Engineer: A methionine on the target, a PAS domain-containing protein from Dongia, lies against both helices of our 78-residue minibinder.

The target is: MTDSAKPGPNIAALLAHWQALGGGSAPTRAQFDPMAVPRLLPHIYVVEFETRPFRVRYRLTGTKADEWNGFNITGRYIDEFLVDDKFGANRILLDTYETAWRTGQPAIATYHWPTRTGFMVSVGFGVFPLTVNGIVAQALAIEDIGTAPKADEWVPFEDPAKKT

The starting binder, our first template, is: MLTEEEKEKLRKEFKKILSSMFKKIFYFILENGNEEISKYFNILSKYYELYENGKVSKKNLKKLKKLKKEFQKLMKKE

Folding the sequences together gives this model.
Amino acid sequence: MTDSAKPGPNIAALLAHWQALGGGSAPTRAQFDPMAVPRLLPHIYVVEFETRPFRVRYRLTGTKADEWNGFNITGRYIDEFLVDDKFGANRILLDTYETAWRTGQPAIATYHWPTRTGFMVSVGFGVFPLTVNGIVAQALAIEDIGTAPKADEWVPFEDPAKKT
Amino acid sequence: MLTEEEKEKLRKEFKKILSSMFKKIFYFILENGNEEISKYFNILSKYYELYENGKVSKKNLKKLKKLKKEFQKLMKKE
């Protein structure tokens, strides 16, 4: 986490909760109680890390996360979305997940996504690792989506698997 | 028809069930990765909206209890 950026409200809330659970280290999966942060749950992602090679698989996405993505990404790997990553968002996401996995610490980044009129929406996201049996095996993640101009819609995120 | 005391008792029972179910479904998904079960997370989110917006009723509580039984049955299969 950089000193030059103030995280948005979702990221700040999950960061504070993560720190309270783990005391500066990644808490166990069992320590996380979703009902301690119920207002964050619609915005939440849960992922699982795989190694050899490193991959990130979505395990759970909240309703607002689904609305932002425009389709259900549960069960998919982030690297599937690198095939046609027009705005670089999925590369930034994957690198941020990898940083959290490698360090066992929160990783926070920003990507930008266009609207139909060409405005670039700033999206902050934070990744918060969890341990299973002493290993960083999963993470919580959450986004703070910036404001677009009135009535201006985001360019749809297209599933590369559905392109021909 | 319901007094304020009766409404508050309904809200407490509804939240107790909802909290227990949210915790169970969340850990089940994290442990097992079953995408079919992930839809229950979103269904529970809609019940939380009812709770948050003050729209708990005897009817909604009965529906939540039925959903709890369905979820418990599904978890035993896994």

Analyst: That is target M35. All structures and binding changes here are computed, and none is confirmed by measurement.

Engineer: Swapping binder K to E at position 23 would impair recognition of the target. True?

Analyst: True, in the prediction. On helix 1, K23 rests against target D33, while the E23 candidate has no reliable placement. Repulsion between the two acids is a plausible cause.

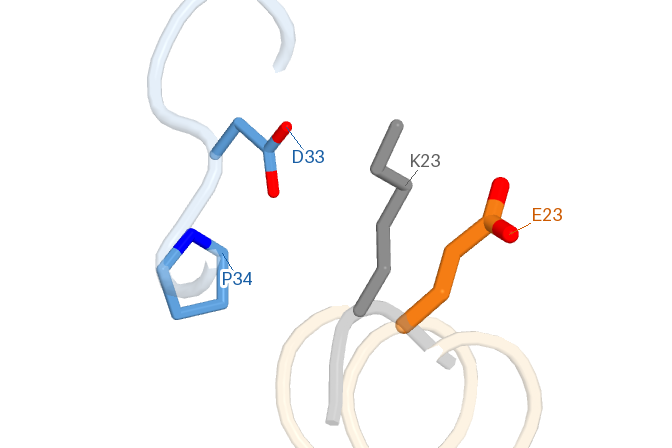
K to E at position 23, with the old side chain gray, the new one orange, and target D33 and P34 blue. Throughout, dashed lines are the polar contacts of just the one model drawn; the description keeps to bonds found in a majority of the models.

Engineer: With F to K at position 26 and Y to W at position 27, does the candidate retain less affinity than the template?

Analyst: Yes, far less is predicted. F26 lies among target F32, P34, V46 and L60, and Y27 hydrogen-bonds to the target backbone at A30 and F32. No convincing complex emerges afterwards. Burying a charge in that hydrophobic patch is probably costly, but the swaps aren't separated.

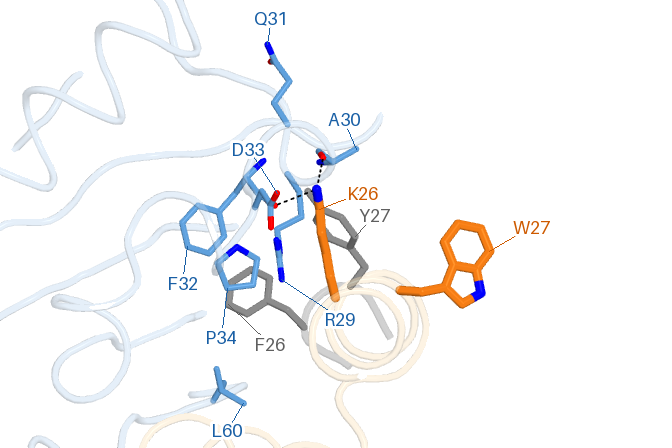
F to K at position 26 and Y to W at position 27, near target A30, F32, P34 and L60.

Engineer: Does F to D at position 22 improve binding?

Analyst: No, modelled binding is far worse. F22 sits against target M35 and L41, and with aspartate the binder's placement becomes uncertain. A short acid likely makes a poor partner for those nonpolar side chains.

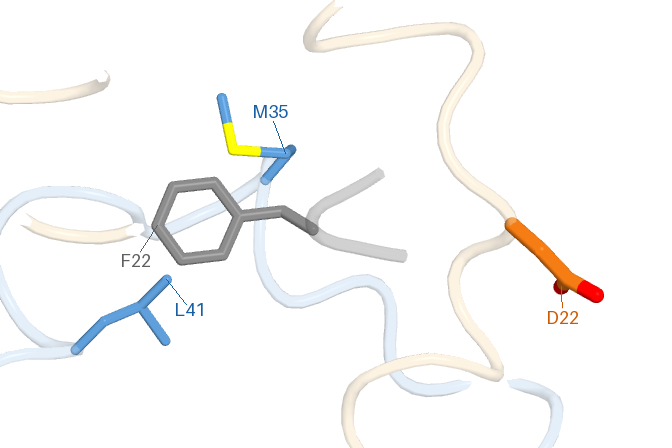
F to D at position 22, laid onto the template's pose beside target M35 and L41.

Engineer: Characterise the effect of K to L at position 23.

Analyst: Unfavourable: predicted binding suffers, with no dependable pose. Since a neutral residue also loses, the positive charge near target D33 may itself be useful.

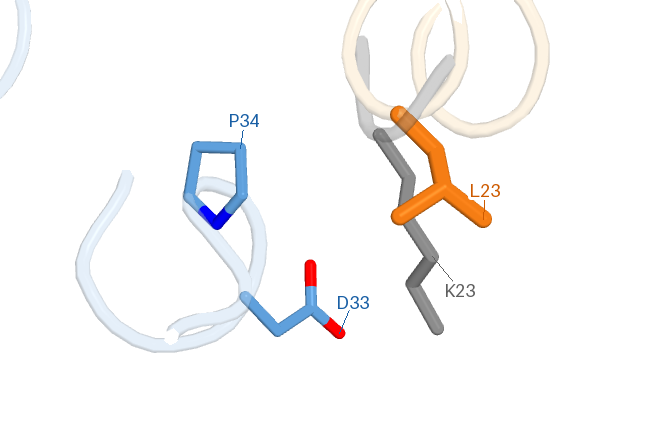
K to L at position 23, near target D33 and P34.

Engineer: Any binding penalty from S to N at position 45?

Analyst: None; it's a predicted bonus. On helix 2, S45 has no lasting contact, whereas N45 meets target L41 and P42, presumably through its extra length. Binder F41 also gains target T61 and G62, though Y27 loses its hydrogen bond to target F32. This becomes the template.

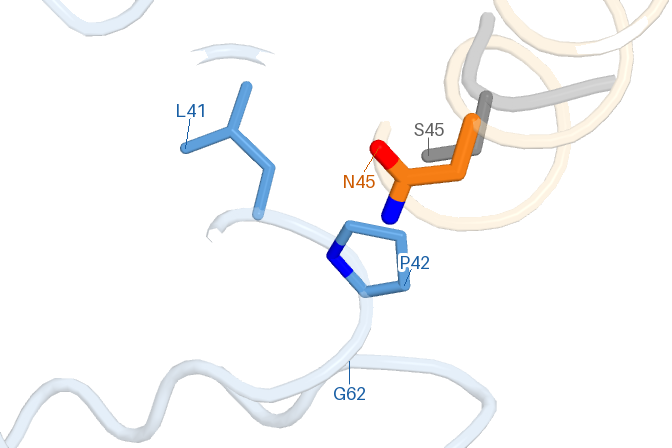
S to N at position 45, near target L41, P42 and G62.

Engineer: What consequence does I to A at position 25 have?

Analyst: Computed binding becomes much weaker, and the docking is uncertain. I25 has no consistent target contact in this template, so contacts don't explain it. It may support the binder's own fold.

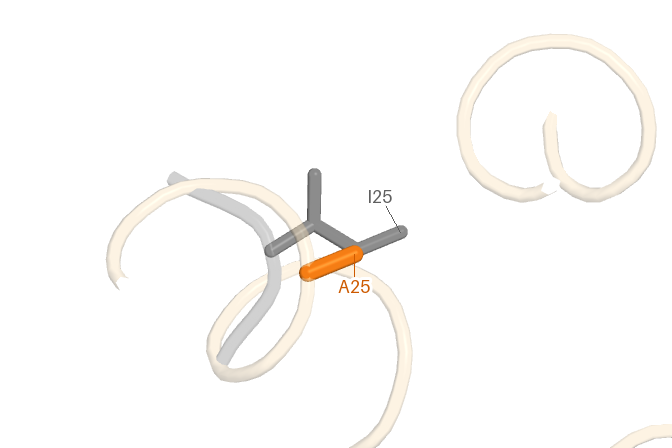
I to A at position 25, with no target residue close enough to draw.

Engineer: Combining I to A at position 25 with F to L at position 26 would impair recognition. True?

Analyst: True, and the predicted loss is large. F26 spans target F32, P34, L41, V46 and L60, while this candidate finds no trustworthy fit. A25 is already damaging alone, so leucine's share is unknown.

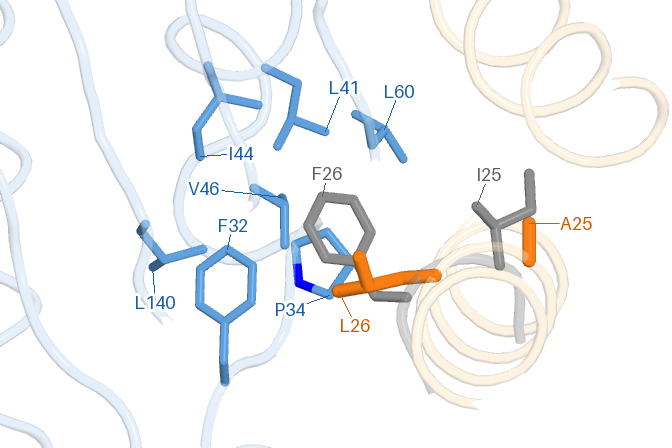
I to A at position 25 and F to L at position 26, near target F32, P34, V46 and L60.

Engineer: Does N to Y at position 42 leave less affinity than the template has?

Analyst: Yes, far less is expected. N42, on helix 2, touches target T63 and hydrogen-bonds to its backbone. Tyrosine still touches T63 but bonds to target D66 instead. The ring may be too bulky for this polar spot.

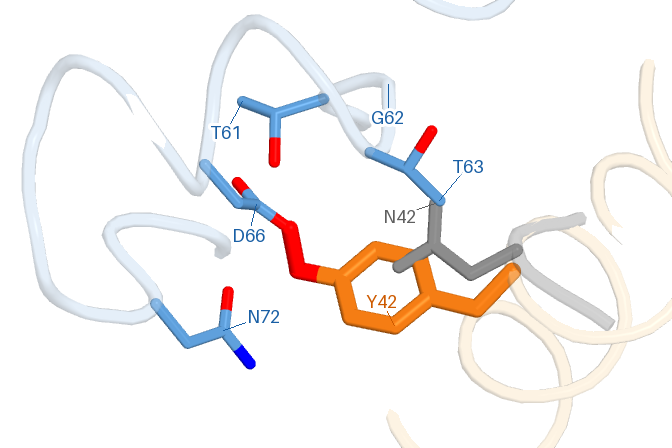
N to Y at position 42, near target T61, T63 and D66.

Engineer: Does L to F at position 18, with F to L at position 26, improve binding?

Analyst: No, it's predicted to be roughly neutral. F18 reaches target M35, where L18 has no regular contact. L26 keeps target F32 and P34 but gives up L41, V46 and L60. Gain and loss may cancel, and the template stays.

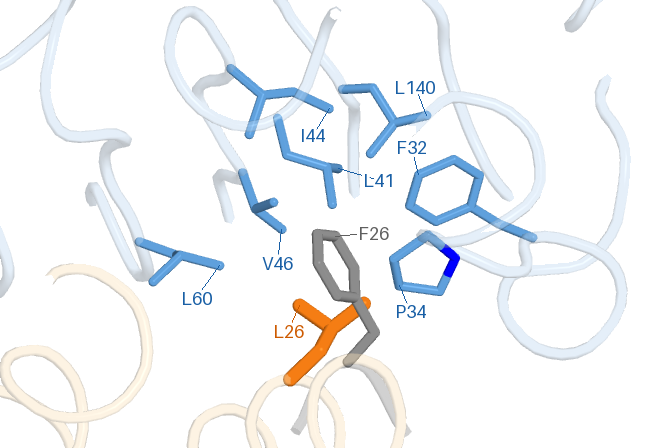
F to L at position 26, near target F32, P34, L41, V46 and L60.

Engineer: Characterise the effect of L to E at position 30 with E to D at position 52.

Analyst: Favourable: modelled binding improves, and both swaps enter the template. On helix 2, D52 keeps the salt bridge that E52 makes to target R39. On helix 1, E30 loses leucine's contacts with target R29 and Q138 and approaches the like-charged target E48, while binder I29 gains a backbone hydrogen bond to target R59. These mixed changes don't clearly explain the gain, and neither swap can take the credit alone.

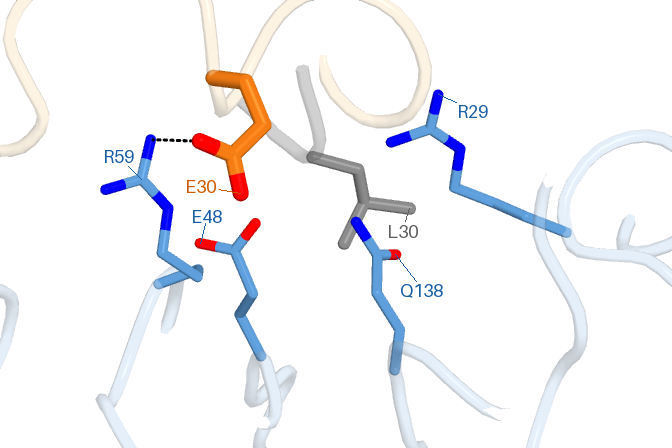
L to E at position 30, with the old binder laid onto the new pose near target R29, E48, R59 and Q138.

Engineer: Any penalty from D to P at position 52?

Analyst: Yes, a large predicted penalty, with no credible bound arrangement. Proline removes the acid that pairs with target R39 and may also distort helix 2.

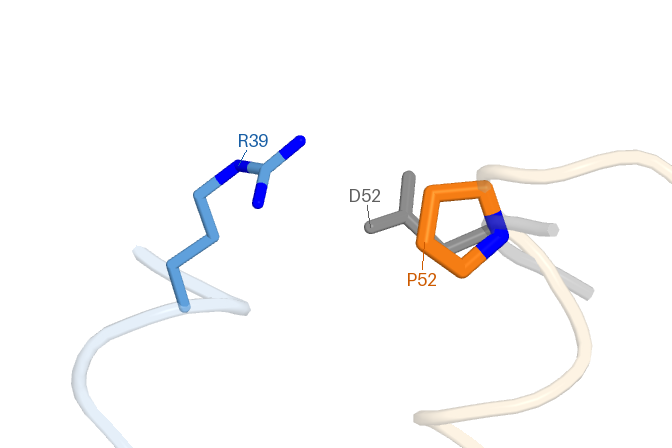
D to P at position 52, near target R39.

Engineer: What consequence does K to R at position 23 have?

Analyst: Predicted binding becomes stronger. In this template K23 touches only target P34. R23 keeps that, adds target M35 and forms a salt bridge with D33. Its longer reach and broad positive group probably supply what glutamate and leucine cannot. The swap is carried forward.

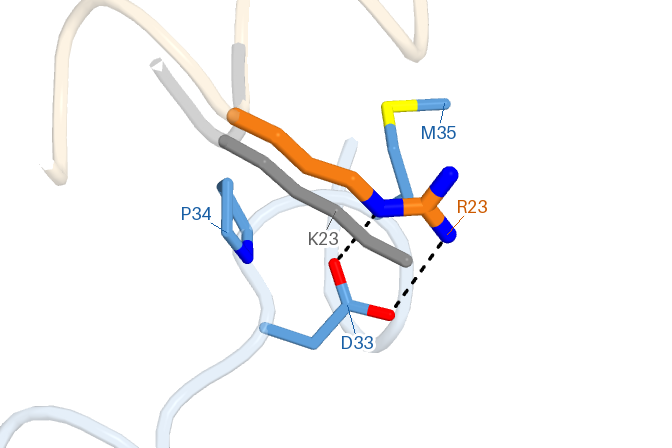
K to R at position 23, near target D33, P34 and M35.

Engineer: R to W at position 23 would impair recognition. True?

Analyst: True, severely so in the prediction. Tryptophan touches target D33 and P34 and even hydrogen-bonds to D33, but loses the salt bridge and the contact with M35. A neutral hydrogen bond seems a poor substitute for the charge pair.

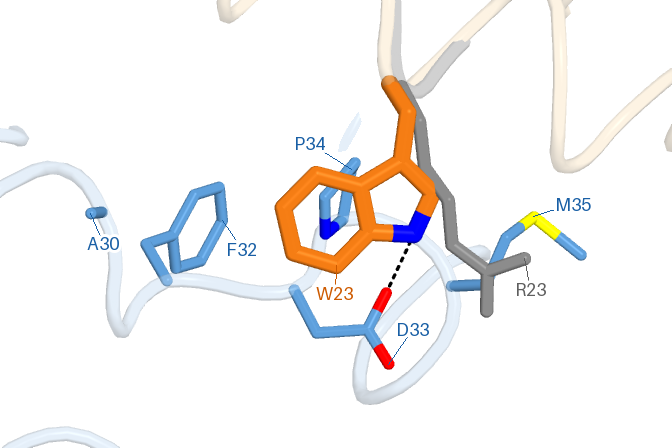
R to W at position 23, near target D33, P34 and M35.

Engineer: With F to E at position 28 and Y to L at position 48, does the candidate retain less affinity?

Analyst: Yes, its computed affinity is lower. F28 only grazes target R59, and E28 makes no stable contact. On helix 2, L48 meets target M35 and P38, as Y48 does. Elsewhere, binder R23 loses its salt bridge and S19 leaves target M35. That may explain the drop, but either swap could be responsible.

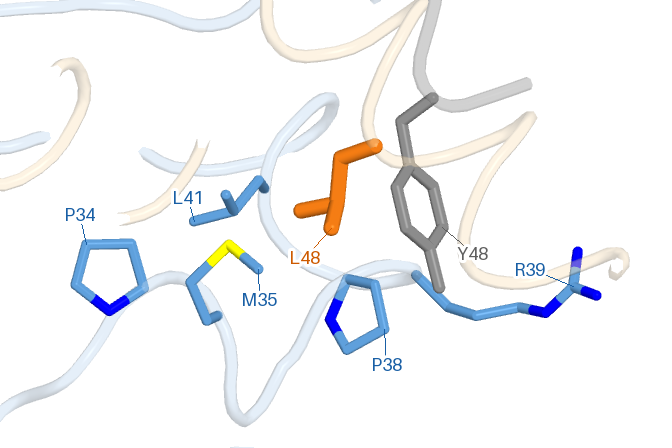
Y to L at position 48, near target M35, P38 and R39.

Engineer: Does F to I at position 22, with F to L at position 26, improve binding?

Analyst: No, predicted binding is far worse, with no well-defined complex. Together the rings cover target F32, P34, M35, L41, V46 and L60. Smaller side chains probably underfill that surface, even though they remain hydrophobic.

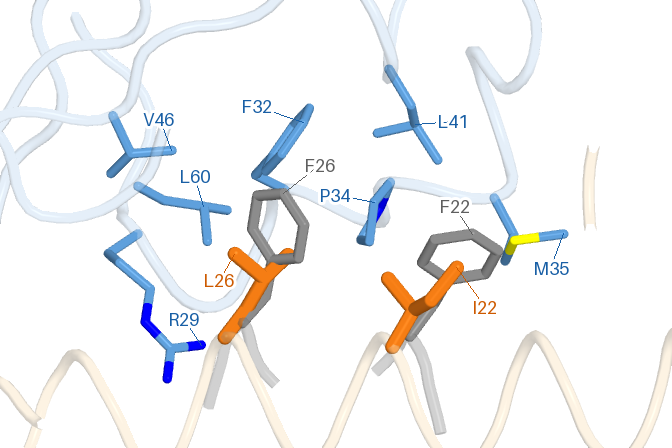
F to I at position 22 and F to L at position 26, near target P34, M35, L41 and L60.

Engineer: Characterise the effect of F to L at position 26 with N to Q at position 42.

Analyst: Strongly unfavourable: modelled binding suffers. L26 again keeps only target F32 and P34. Q42 retains target T63 and D66 and adds hydrogen bonds to T61, but binder F41 loses target I44, and binder N45 loses target L41. The added bonds apparently don't repay the lost packing, though neither swap is isolated.

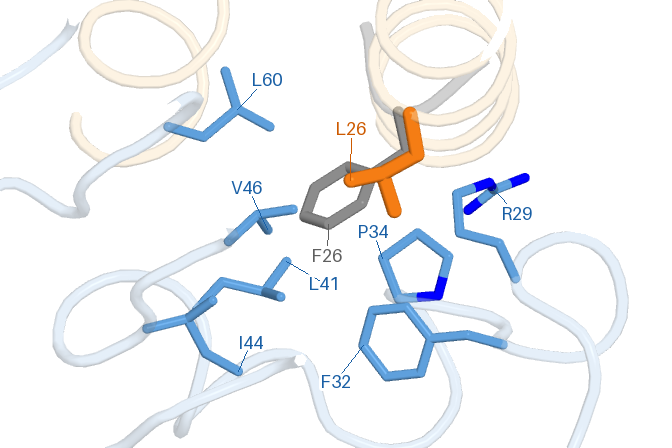
F to L at position 26, near target F32, P34, L41, I44 and L60.

Engineer: Which design is best overall?

Analyst: The one carrying R23, E30, N45 and D52. It has a confidently modelled interface and is predicted to bind far better than the start.

Its sequence is: MLTEEEKEKLRKEFKKILSSMFRKIFYFIEENGNEEISKYFNILNKYYELYDNGKVSKKNLKKLKKLKKEFQKLMKKE

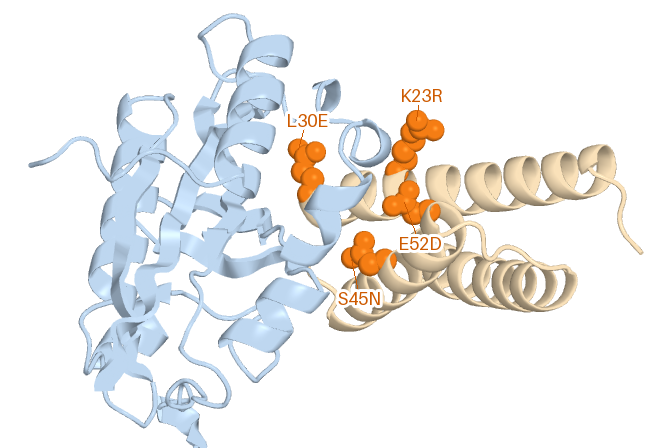
The whole final complex, with the target pale blue, the binder pale orange, and side chains that differ from the start as orange spheres.

Engineer: What does this target want from a binder?

Analyst: On helix 1, the predictions favour large hydrophobic rings at 22 and 26, covering the patch around target P34, M35, L41 and L60, with isoleucine kept at 25. They also favour complementary charges beside that patch: arginine at 23 for target D33 and, on helix 2, an acid at 52 for target R39. Asparagine suits 42, beside target T63 and D66, and 45, against target L41 and P42. Binder I29, F41 and Y48 add packing, though none is varied alone.

The predictions argue against an acid at 22, losing the positive charge at 23, alanine at 25, tyrosine at 42 and proline at 52. Leucine at 26 holds level only alongside phenylalanine at 18, so keeping the ring looks safer.